# Side-chain swaps in a minibinder against phosphopantetheine adenylyltransferase

The target was phosphopantetheine adenylyltransferase from Actinomycetota.

Target sequence: MAVAFYPGSFDPFHLGHLDVVEQAVSLFGELVIGVMHNPAKPSGMFNPEERAELIRESTVHLGNAVCVATYEGLTVEVAARINASMIVKSARTGADFEIEQQMAHTNNAATGIETVLLFSRPERSFISSTYIRQFANYAGPIKTPMVPAPVLKALIAKQSKGAK

Starting binder sequence: SRERAEGIVYVVLRPVPPDESPAPDGTQLTRVTVRSPNERLARERFERLAREAAERGIESDAERNPVPLAPSDGSILARVFLN

Backbone model:
């Protein structure tokens, strides 16, 4: 009955995220990926359901081990509602560790749910959704090895609609 | 695959309950446990994490701190800095 929960904005989902997902499934057998949505913020590049579908398409090789859903509200409230036994997060560096330590302390105090940190492979540690969104705004064909194929296709489609 | 899992090291973050904390000044501490299906990798990563914590002033003085830091436990205590 233990449930591992991986929350994030995933706008867009990228190979660093996929690395974490694959590690979590290998370690824990199953993973719920939560696309976290704050309706008070401006919409990002993809809406939450678009993000969830792109993640599903990017994780088909993991089959039923992965469940993807969209959620509103605080991570701790969602984790409690789905009866998560752990919150999975990623870290690249020691500086990320300090931030995640503060978050874990807050989450555990509220719910008793532990935080598990997984580390991206070194070659993927520089990938960020912010950089991908910025890069997508600048030019012609996106040839970056930073995202799964379904996400790349969606990024190209956004470029075509934005360009005339 | 199971071979892929054996190459994975991860970290569990658990707050230290106030009645178990060695910090008399009210500092919040987090127990950081290094885990892996491969115990050798867990130990290697623990040693690296402890060295990085010492360099950053995170409490890494398990030798001077009464909270035990056993190699089979793979854990250290890290100070939480709440803003």
């Amino acid at each position: 009955m233990a449930v591992a929960f991986y929350p994030g904005s995933f706008d867009p989902f990228h190979l660093g995220h996929l690395d974490v997902v694959e590690q979590a499934v290998s370690l824990f057998g199953e993973l719920v990926i939560g696309v976290m949505h704050n309706p008070a913020k401006p919409s990002g590049m993809f809406n939450p359901e678009e993000r969830a579908e792109l993640i599903r398409e990017s994780t088909v090789h993991l089959g039923n081990a992965v469940c993807v859903a969209t959620y509103e509200g605080l991570t701790v409230e969602v984790a409690a509602r789905i009866n998560a036994s752990m919150i999975v997060k990623s870290a690249r560096t020691g500086a990320d560790f300090e931030i995640e330590q503060q978050m874990a302390h807050t989450n555990n105090a509220a719910t008793g749910i532990e935080t598990v940190l997984l580390f991206s492979r070194p070659e993927r540690s520089f990938i960020s959704s912010t950089y991908i969104r910025q890069f997508a705004n600048y030019a012609g064909p996106i040839k970056t090895p930073m995202v799964p194929a379904p996400v790349l296709k969606a990024l190209i489609a956004k470029q075509s609609k934005g360009a005339k | 695959s199971r071979e892929r899992a054996e190459g994975i090291v991860y970290v569990v973050l658990r707050p230290v309950p106030p009645d178990e904390s060695p910090a008399p000044d009210g500092t919040q501490l987090t127990r950081v446990t290094v885990r892996s299906p491969n115990e050798r990798l867990a130990r290697e990563r623990f040693e690296r994490l402890a060295r990085e914590a010492a360099e950053r002033g995170i409490e890494s003085d398990a030798e001077r701190n009464p909270v035990p830091l056993a190699p089979s436990d793979g854990s250290i205590l890290a100070r939480v800095f709440l803003n």

All structures and effects described here were predicted computationally, and none was measured by experiment.

## 1. R14L and A78Y

In the starting binder, the initial incumbent, Arg14 on strand 1 grazed the target's Glu114, and the backbone of Ala78 in helix 3 hydrogen-bonded to the target's Gln101. The computed call on R14L with A78Y was far worse. No reliable pose emerged. Removing a positive charge near a glutamate or introducing a bulky ring could each have been responsible.

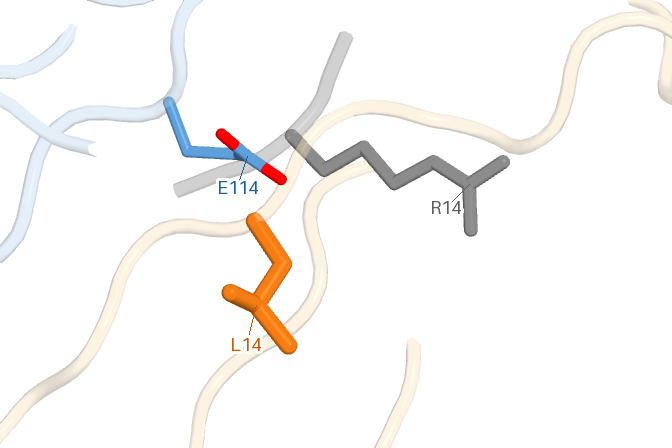
The binder's R14L swap beside Glu114, with the old side chain in gray, the new one in orange and the target in blue. Dashes in these pictures mark polar contacts in a single prediction; the text goes by what most predictions agree on, which may be fewer bonds.

## 2. E59P

The binder's Glu59 lay in a loop, without lasting target contact. E59P seemed not to matter for predicted binding, and the incumbent stayed. Proline also made no steady contact, and the loss of packing between binder Leu82 and target Gln102 carried no evident cost.

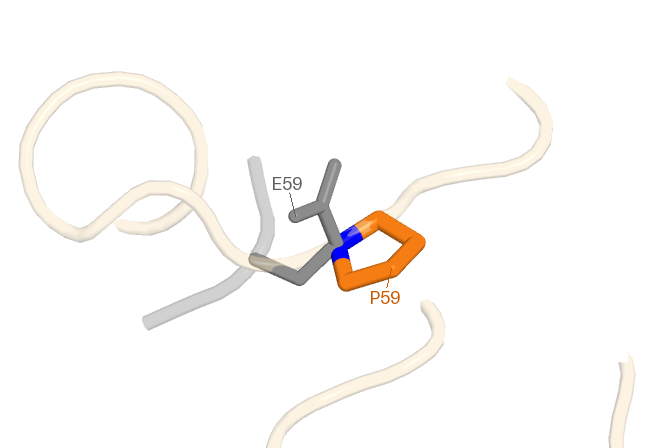
The E59P swap, with no target residue near enough to draw.

## 3. R4Q and L13N

Binder Arg4, in helix 1, brushed target Ser26. Binder Leu13, on strand 1, rested against the target's Phe97, Ala104 and Leu117 and paired backbones with Thr115. With R4Q and L13N, predicted binding worsened greatly. The mutant could not be placed with confidence. A polar amide would plausibly suit that hydrophobic patch poorly, although R4Q may have contributed.

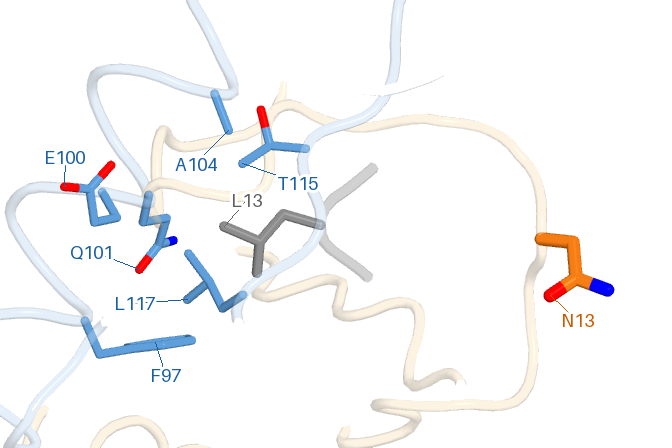
L13N, overlaid on the earlier pose, among target residues including Phe97, Ala104, Thr115 and Leu117.

## 4. E44R

Glu44, in the binder's helix 2, had no persistent partner on the target. Carrying E44R, the mutant was predicted to bind much like the incumbent, which was retained. Arginine found no partner either, so the charge reversal was probably too remote to matter. Binder Leu82 again left target Gln102.

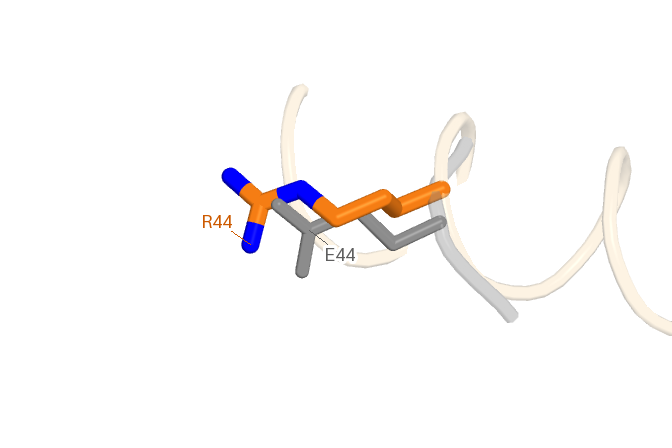
The E44R swap, with no target residue within drawing range.

## 5. L13G and V80A

This mutant shortened the binder's Leu13, which sat on the target's Phe97, Ala104 and Leu117, and its Val80, which lay in helix 3 against the target's Gln101, Gln102 and His105. Given L13G and V80A, the target was expected to find a far looser partner. No dependable pose was obtained. Both swaps removed nonpolar surface, and glycine may also have made the pairing strand too flexible.

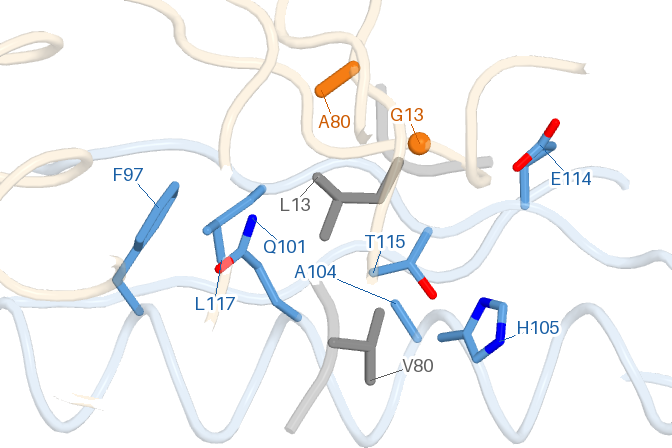
L13G and V80A near target residues including Phe97, Gln101, Ala104, His105 and Leu117.

## 6. R14P and R45Q

Binder Arg14 only skimmed target Glu114, as binder Arg45 in helix 2 did target Phe119. The modelled effect of R14P with R45Q was a much looser hold. The complex had no trustworthy arrangement. Proline lacks a backbone amide hydrogen and could have distorted strand 1, but both mutants lacking Arg14 had fared badly, so its charge may also have mattered. Neither isolated that position.

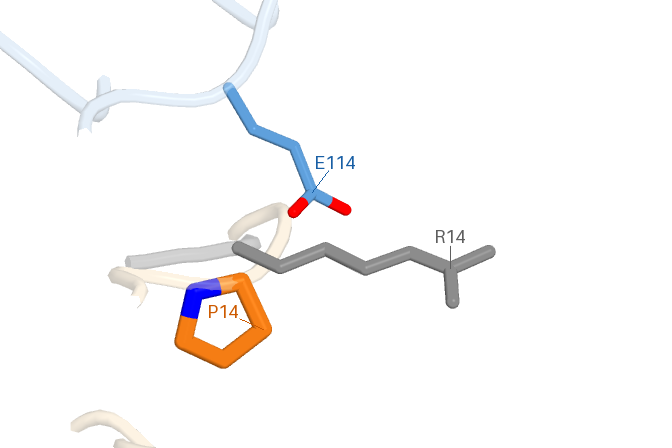
The R14P swap beside the target's Glu114.

## 7. V11L

Val11, on the binder's strand 1, paired backbones with target Leu117 and leaned on target Phe119. The computed call on V11L was better, and this mutant became the incumbent.

Leucine preserved both interactions and added side-chain packing against Leu117, suggesting that its longer reach covered this hydrophobic surface more fully. Elsewhere, binder Arg4 settled against target Ser26 and formed a salt bridge with Glu22, despite nearing the like-charged Arg121. Binder Leu13 parted from target Phe97, and binder Thr30 and Arg79 from target Gln101.

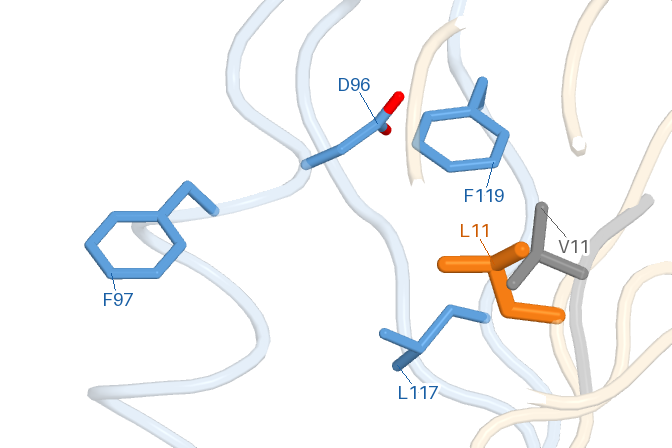
The V11L swap with the target's Asp96, Phe97, Leu117 and Phe119.

## 8. Y10R and L82F

The binder's Tyr10, on strand 1, lay across the target's Leu27, Phe28, Val116 and Leu118, while its loop residue Leu82 grazed the target's Ala104 and His105. Y10R with L82F seemed to hurt predicted binding severely.

The pose shifted: Arg10 retained only target Val116, Phe82 scarcely reached target Gln101, and binder Pro37 left target Leu27. Replacing an aromatic ring with a charged group on so nonpolar a surface was the likelier cause, though the swaps were not separated.

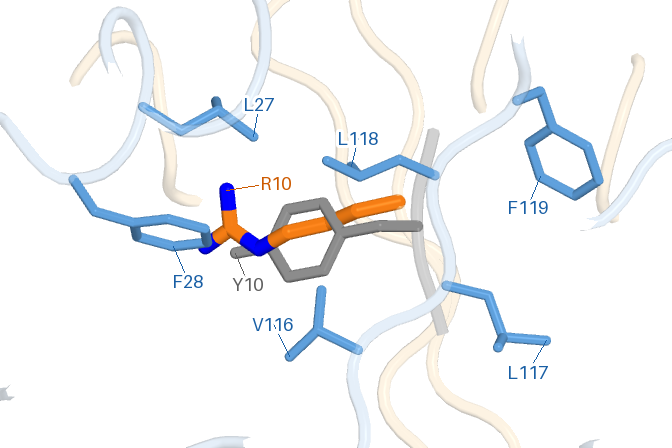
Y10R among target residues including Leu27, Phe28, Val116 and Leu118.

## 9. V32I

In the incumbent, Val32 on strand 2 had no steady target contact. Predicted binding held level with V32I, which was not adopted. The additional carbon reached target Met103, but that contact was apparently too minor to help.

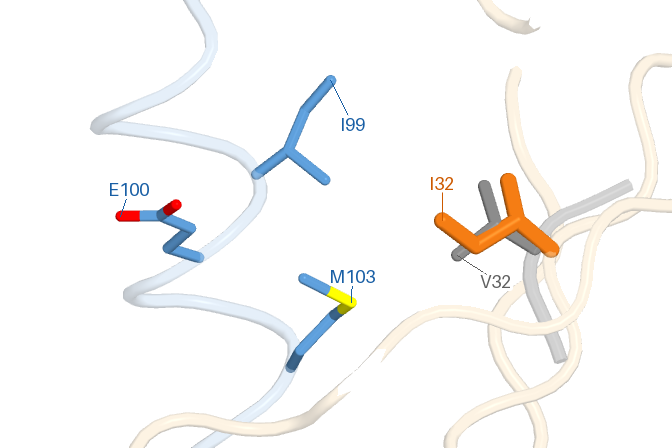
The V32I swap near the target's Ile99, Glu100 and Met103.

## 10. D19E and G74S

Neither the binder's loop residue Asp19 nor Gly74 in helix 3 consistently touched the target. Carrying D19E and G74S, the mutant was predicted to be a stronger binder, and it replaced the incumbent.

Glu19 remained out of contact, whereas Ser74 nestled against the target's Phe97 and Glu98. In a shifted pose, binder Gln28, Thr30 and the backbone of Leu29 hydrogen-bonded to target His105, while binder Arg45 left target Phe119. Serine may have supplied a small packing surface and steadied the helix, but its contribution could not be separated from that of D19E.

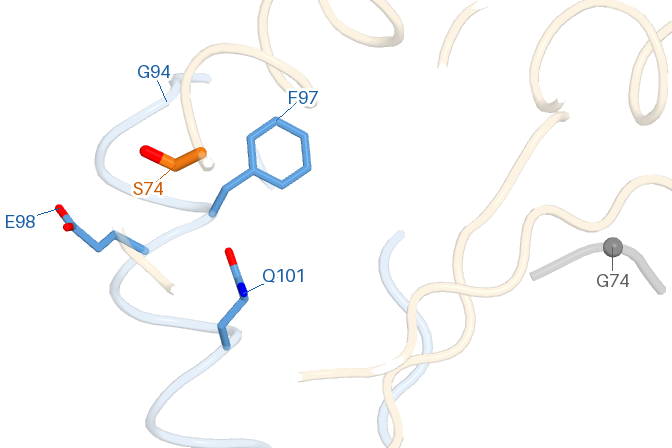
G74S, with the old binder overlaid on the new pose, beside the target's Gly94, Phe97, Glu98 and Gln101.

## 11. E3P

Glu3, in the binder's helix 1, made no lasting target contact. With E3P built in, the target was expected to find a looser partner, so the incumbent stood.

Pro3 met the target's Glu22 and Gln23 and formed a backbone hydrogen bond to Ser26, and binder Arg2 also gained contacts. However, binder Arg4 lost its salt bridge to Glu22, which may have been worth more than the new packing.

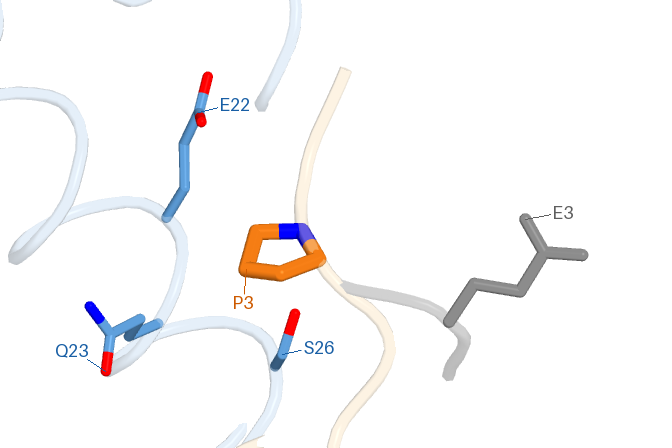
E3P, with the old binder overlaid on the new pose, beside the target's Glu22, Gln23 and Ser26.

## 12. L13M and L77V

The incumbent's Leu13 contacted the target's Ala104, Thr115 and Leu117, and its Leu77, in helix 3, rested on target Phe97. The modelled effect of L13M with L77V was a looser hold, and neither was kept.

Met13 maintained the backbone pairing but lost Ala104, and Val77 no longer reached Phe97. The pose moved, breaking the hydrogen bonds from binder Gln28 and Leu29 to target His105. Both replacements were hydrophobic, which suggested that shape and reach mattered as well.

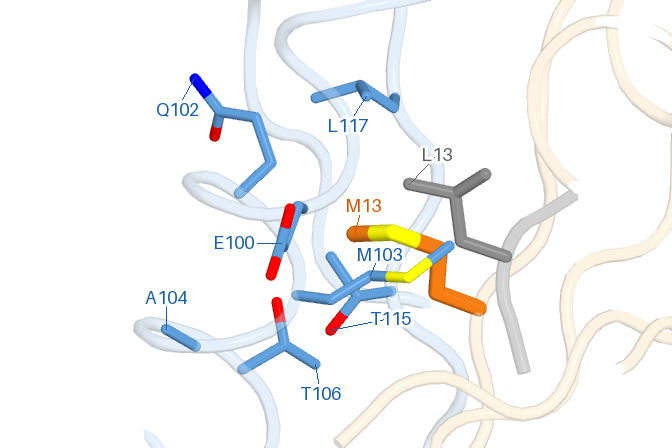
L13M among target residues including Met103, Ala104, Thr115 and Leu117.

## 13. T30V and P71L

Binder Thr30, on strand 2, hydrogen-bonded to target His105, and the binder's loop residue Pro71 brushed target Glu98 and Gln101. The computed call on T30V with P71L was no real difference, leaving the incumbent in place. Val30 now lay against Gln101, and Leu71 against Gln101 and Gln102. The added packing may have offset the lost hydrogen bond.

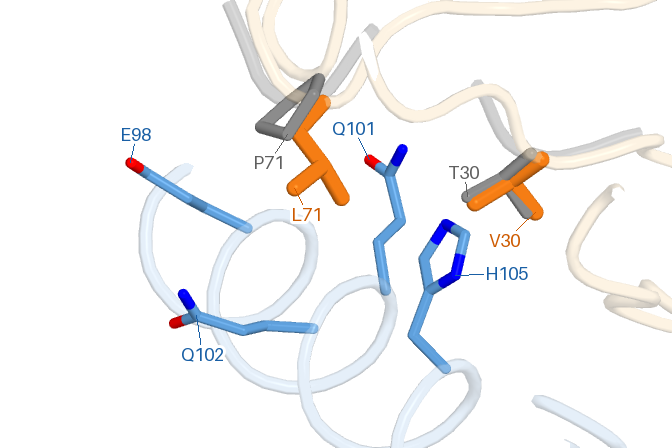
P71L and T30V with the target's Glu98, Gln101, Gln102 and His105.

## 14. A78I

By this stage, the binder's Ala78 sat against target Phe97. A78I seemed to hurt predicted binding and was discarded.

The pose shifted, Ile78 made no steady contact, and binder Leu77 also lost Phe97. Binder Gln28 no longer bonded to target His105. The site probably had little room for a larger residue, consistent with the earlier A78Y mutant, although that carried another swap.

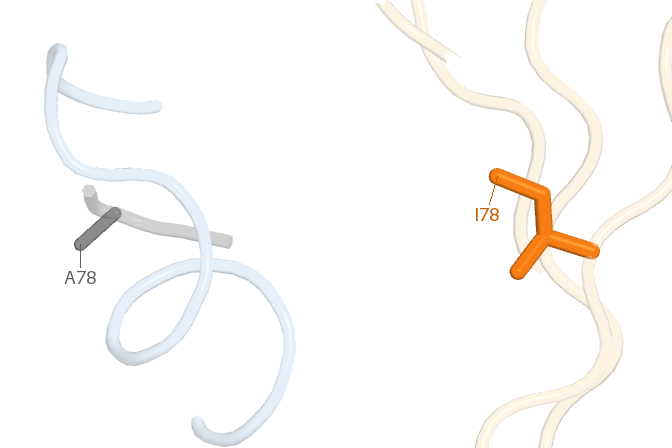
A78I, with the old binder overlaid on the new pose and no target residue close enough to draw.

## 15. A5S and F81I

Binder Ala5, in helix 1, touched target Ser26, and binder Phe81, in helix 3, touched target Phe119. Predicted binding worsened with A5S and F81I, so the incumbent remained.

Both new residues kept those partners, but binder Arg4 lost packing on target Glu22, and binder Leu29 its bond to target His105. The local contacts did not explain the decline; a less stable helix or the missing aromatic ring were possible causes.

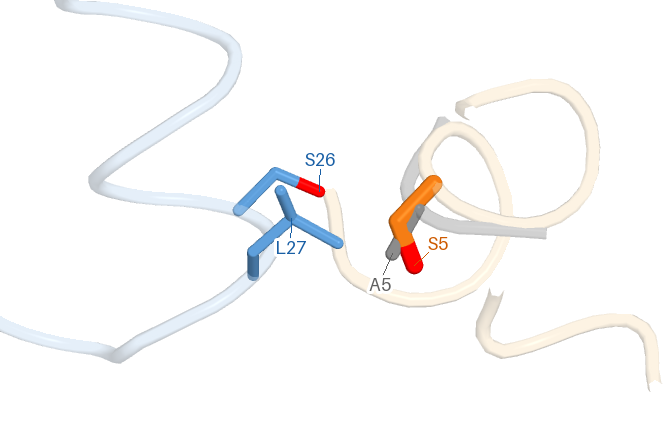
The A5S swap beside the target's Ser26 and Leu27.

## 16. L11V and L13I

The binder's Leu11 covered target Leu117 and Phe119, and its Leu13 lay on target Ala104, Thr115 and Leu117. Carrying L11V and L13I, the mutant was predicted to bind far more weakly than the incumbent.

Backbone pairing survived, but Val11 lost its packing on Leu117, and Ile13 exchanged Ala104 for Met103. In the altered pose, binder Pro15, Gln28 and Leu29 lost contacts with target His105. Undoing V11L probably accounted for part of the loss, and isoleucine's branching near the backbone may have added to it.

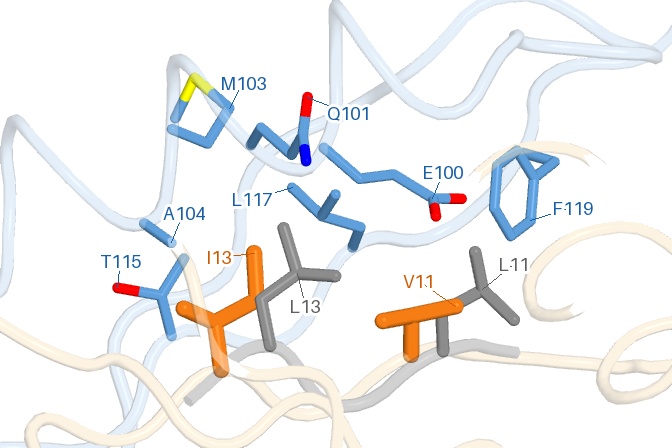
L13I and L11V among target residues including Met103, Ala104, Thr115, Leu117 and Phe119.

## 17. R2P and A62P

The binder's Arg2, in helix 1, and Ala62, in a loop, both lacked steady target contacts. Offered R2P with A62P, the target was expected to find a tighter partner, and this mutant became the incumbent. Neither proline engaged the target, so the contacts gave no explanation. One or both might have stiffened the binder favorably.

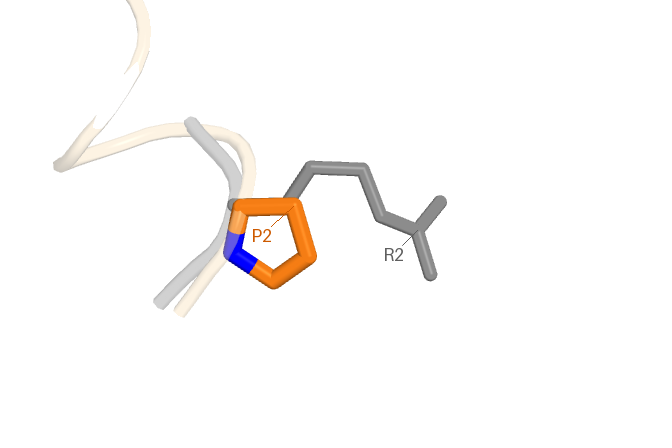
The R2P swap, with no target residue near enough to show.

## 18. R35G

Arg35, on the binder's strand 2, had no regular contact with the target. The modelled effect of R35G was a looser hold, and it was rejected. Gly35 made no contact either, but binder Tyr10 lost target Phe28. Glycine is a poor strand former and may have loosened the sheet supporting Tyr10.

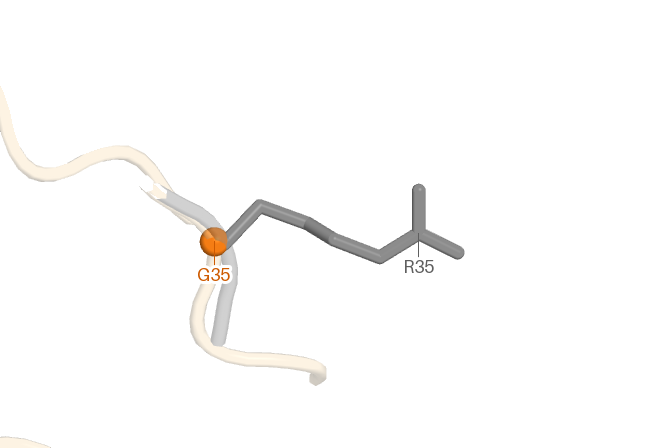
The R35G swap, with no target residue within drawing distance.

## The final design and the target's preferences

The best design was mutant 17, which had accumulated V11L, D19E, G74S, R2P and A62P. It was predicted to bind far better than the starting design, with a confidently modelled interface.

Final binder sequence: SPERAEGIVYLVLRPVPPEESPAPDGTQLTRVTVRSPNERLARERFERLAREAAERGIESDPERNPVPLAPSDSSILARVFLN

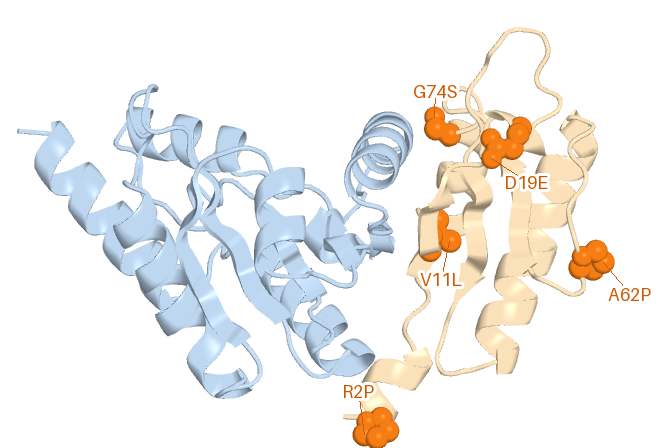
The final complex, with the target in pale blue, the binder in pale orange and side chains differing from the start as orange spheres.

The predictions favored a binder strand paired with the target's Thr115 and Leu117 and lined with hydrophobic side chains. Binder Tyr10 covered the target's Leu27, Phe28, Val116 and Leu118, and leucine outperformed valine at position 11, against Leu117 and Phe119. Every mutant replacing binder Leu13, beside target Ala104, fared worse, though each carried a second swap.

On helix 3, the predictions favored small residues at binder positions 74 and 78, with Leu77 reaching target Phe97 and Phe81 meeting target Phe119. Polar contacts completed the modelled interface: binder Arg4 and Arg14 formed salt bridges with target Glu22 and Glu114, respectively, and binder Gln28 hydrogen-bonded to target His105.

The predictions argued against polar or charged replacements at binder positions 10 and 13, bulk at 78, proline at 3, and glycine or proline substitutions within the strands. Added contacts did not ensure better predicted binding, particularly when those to the target's Glu22 or His105 were given up in exchange.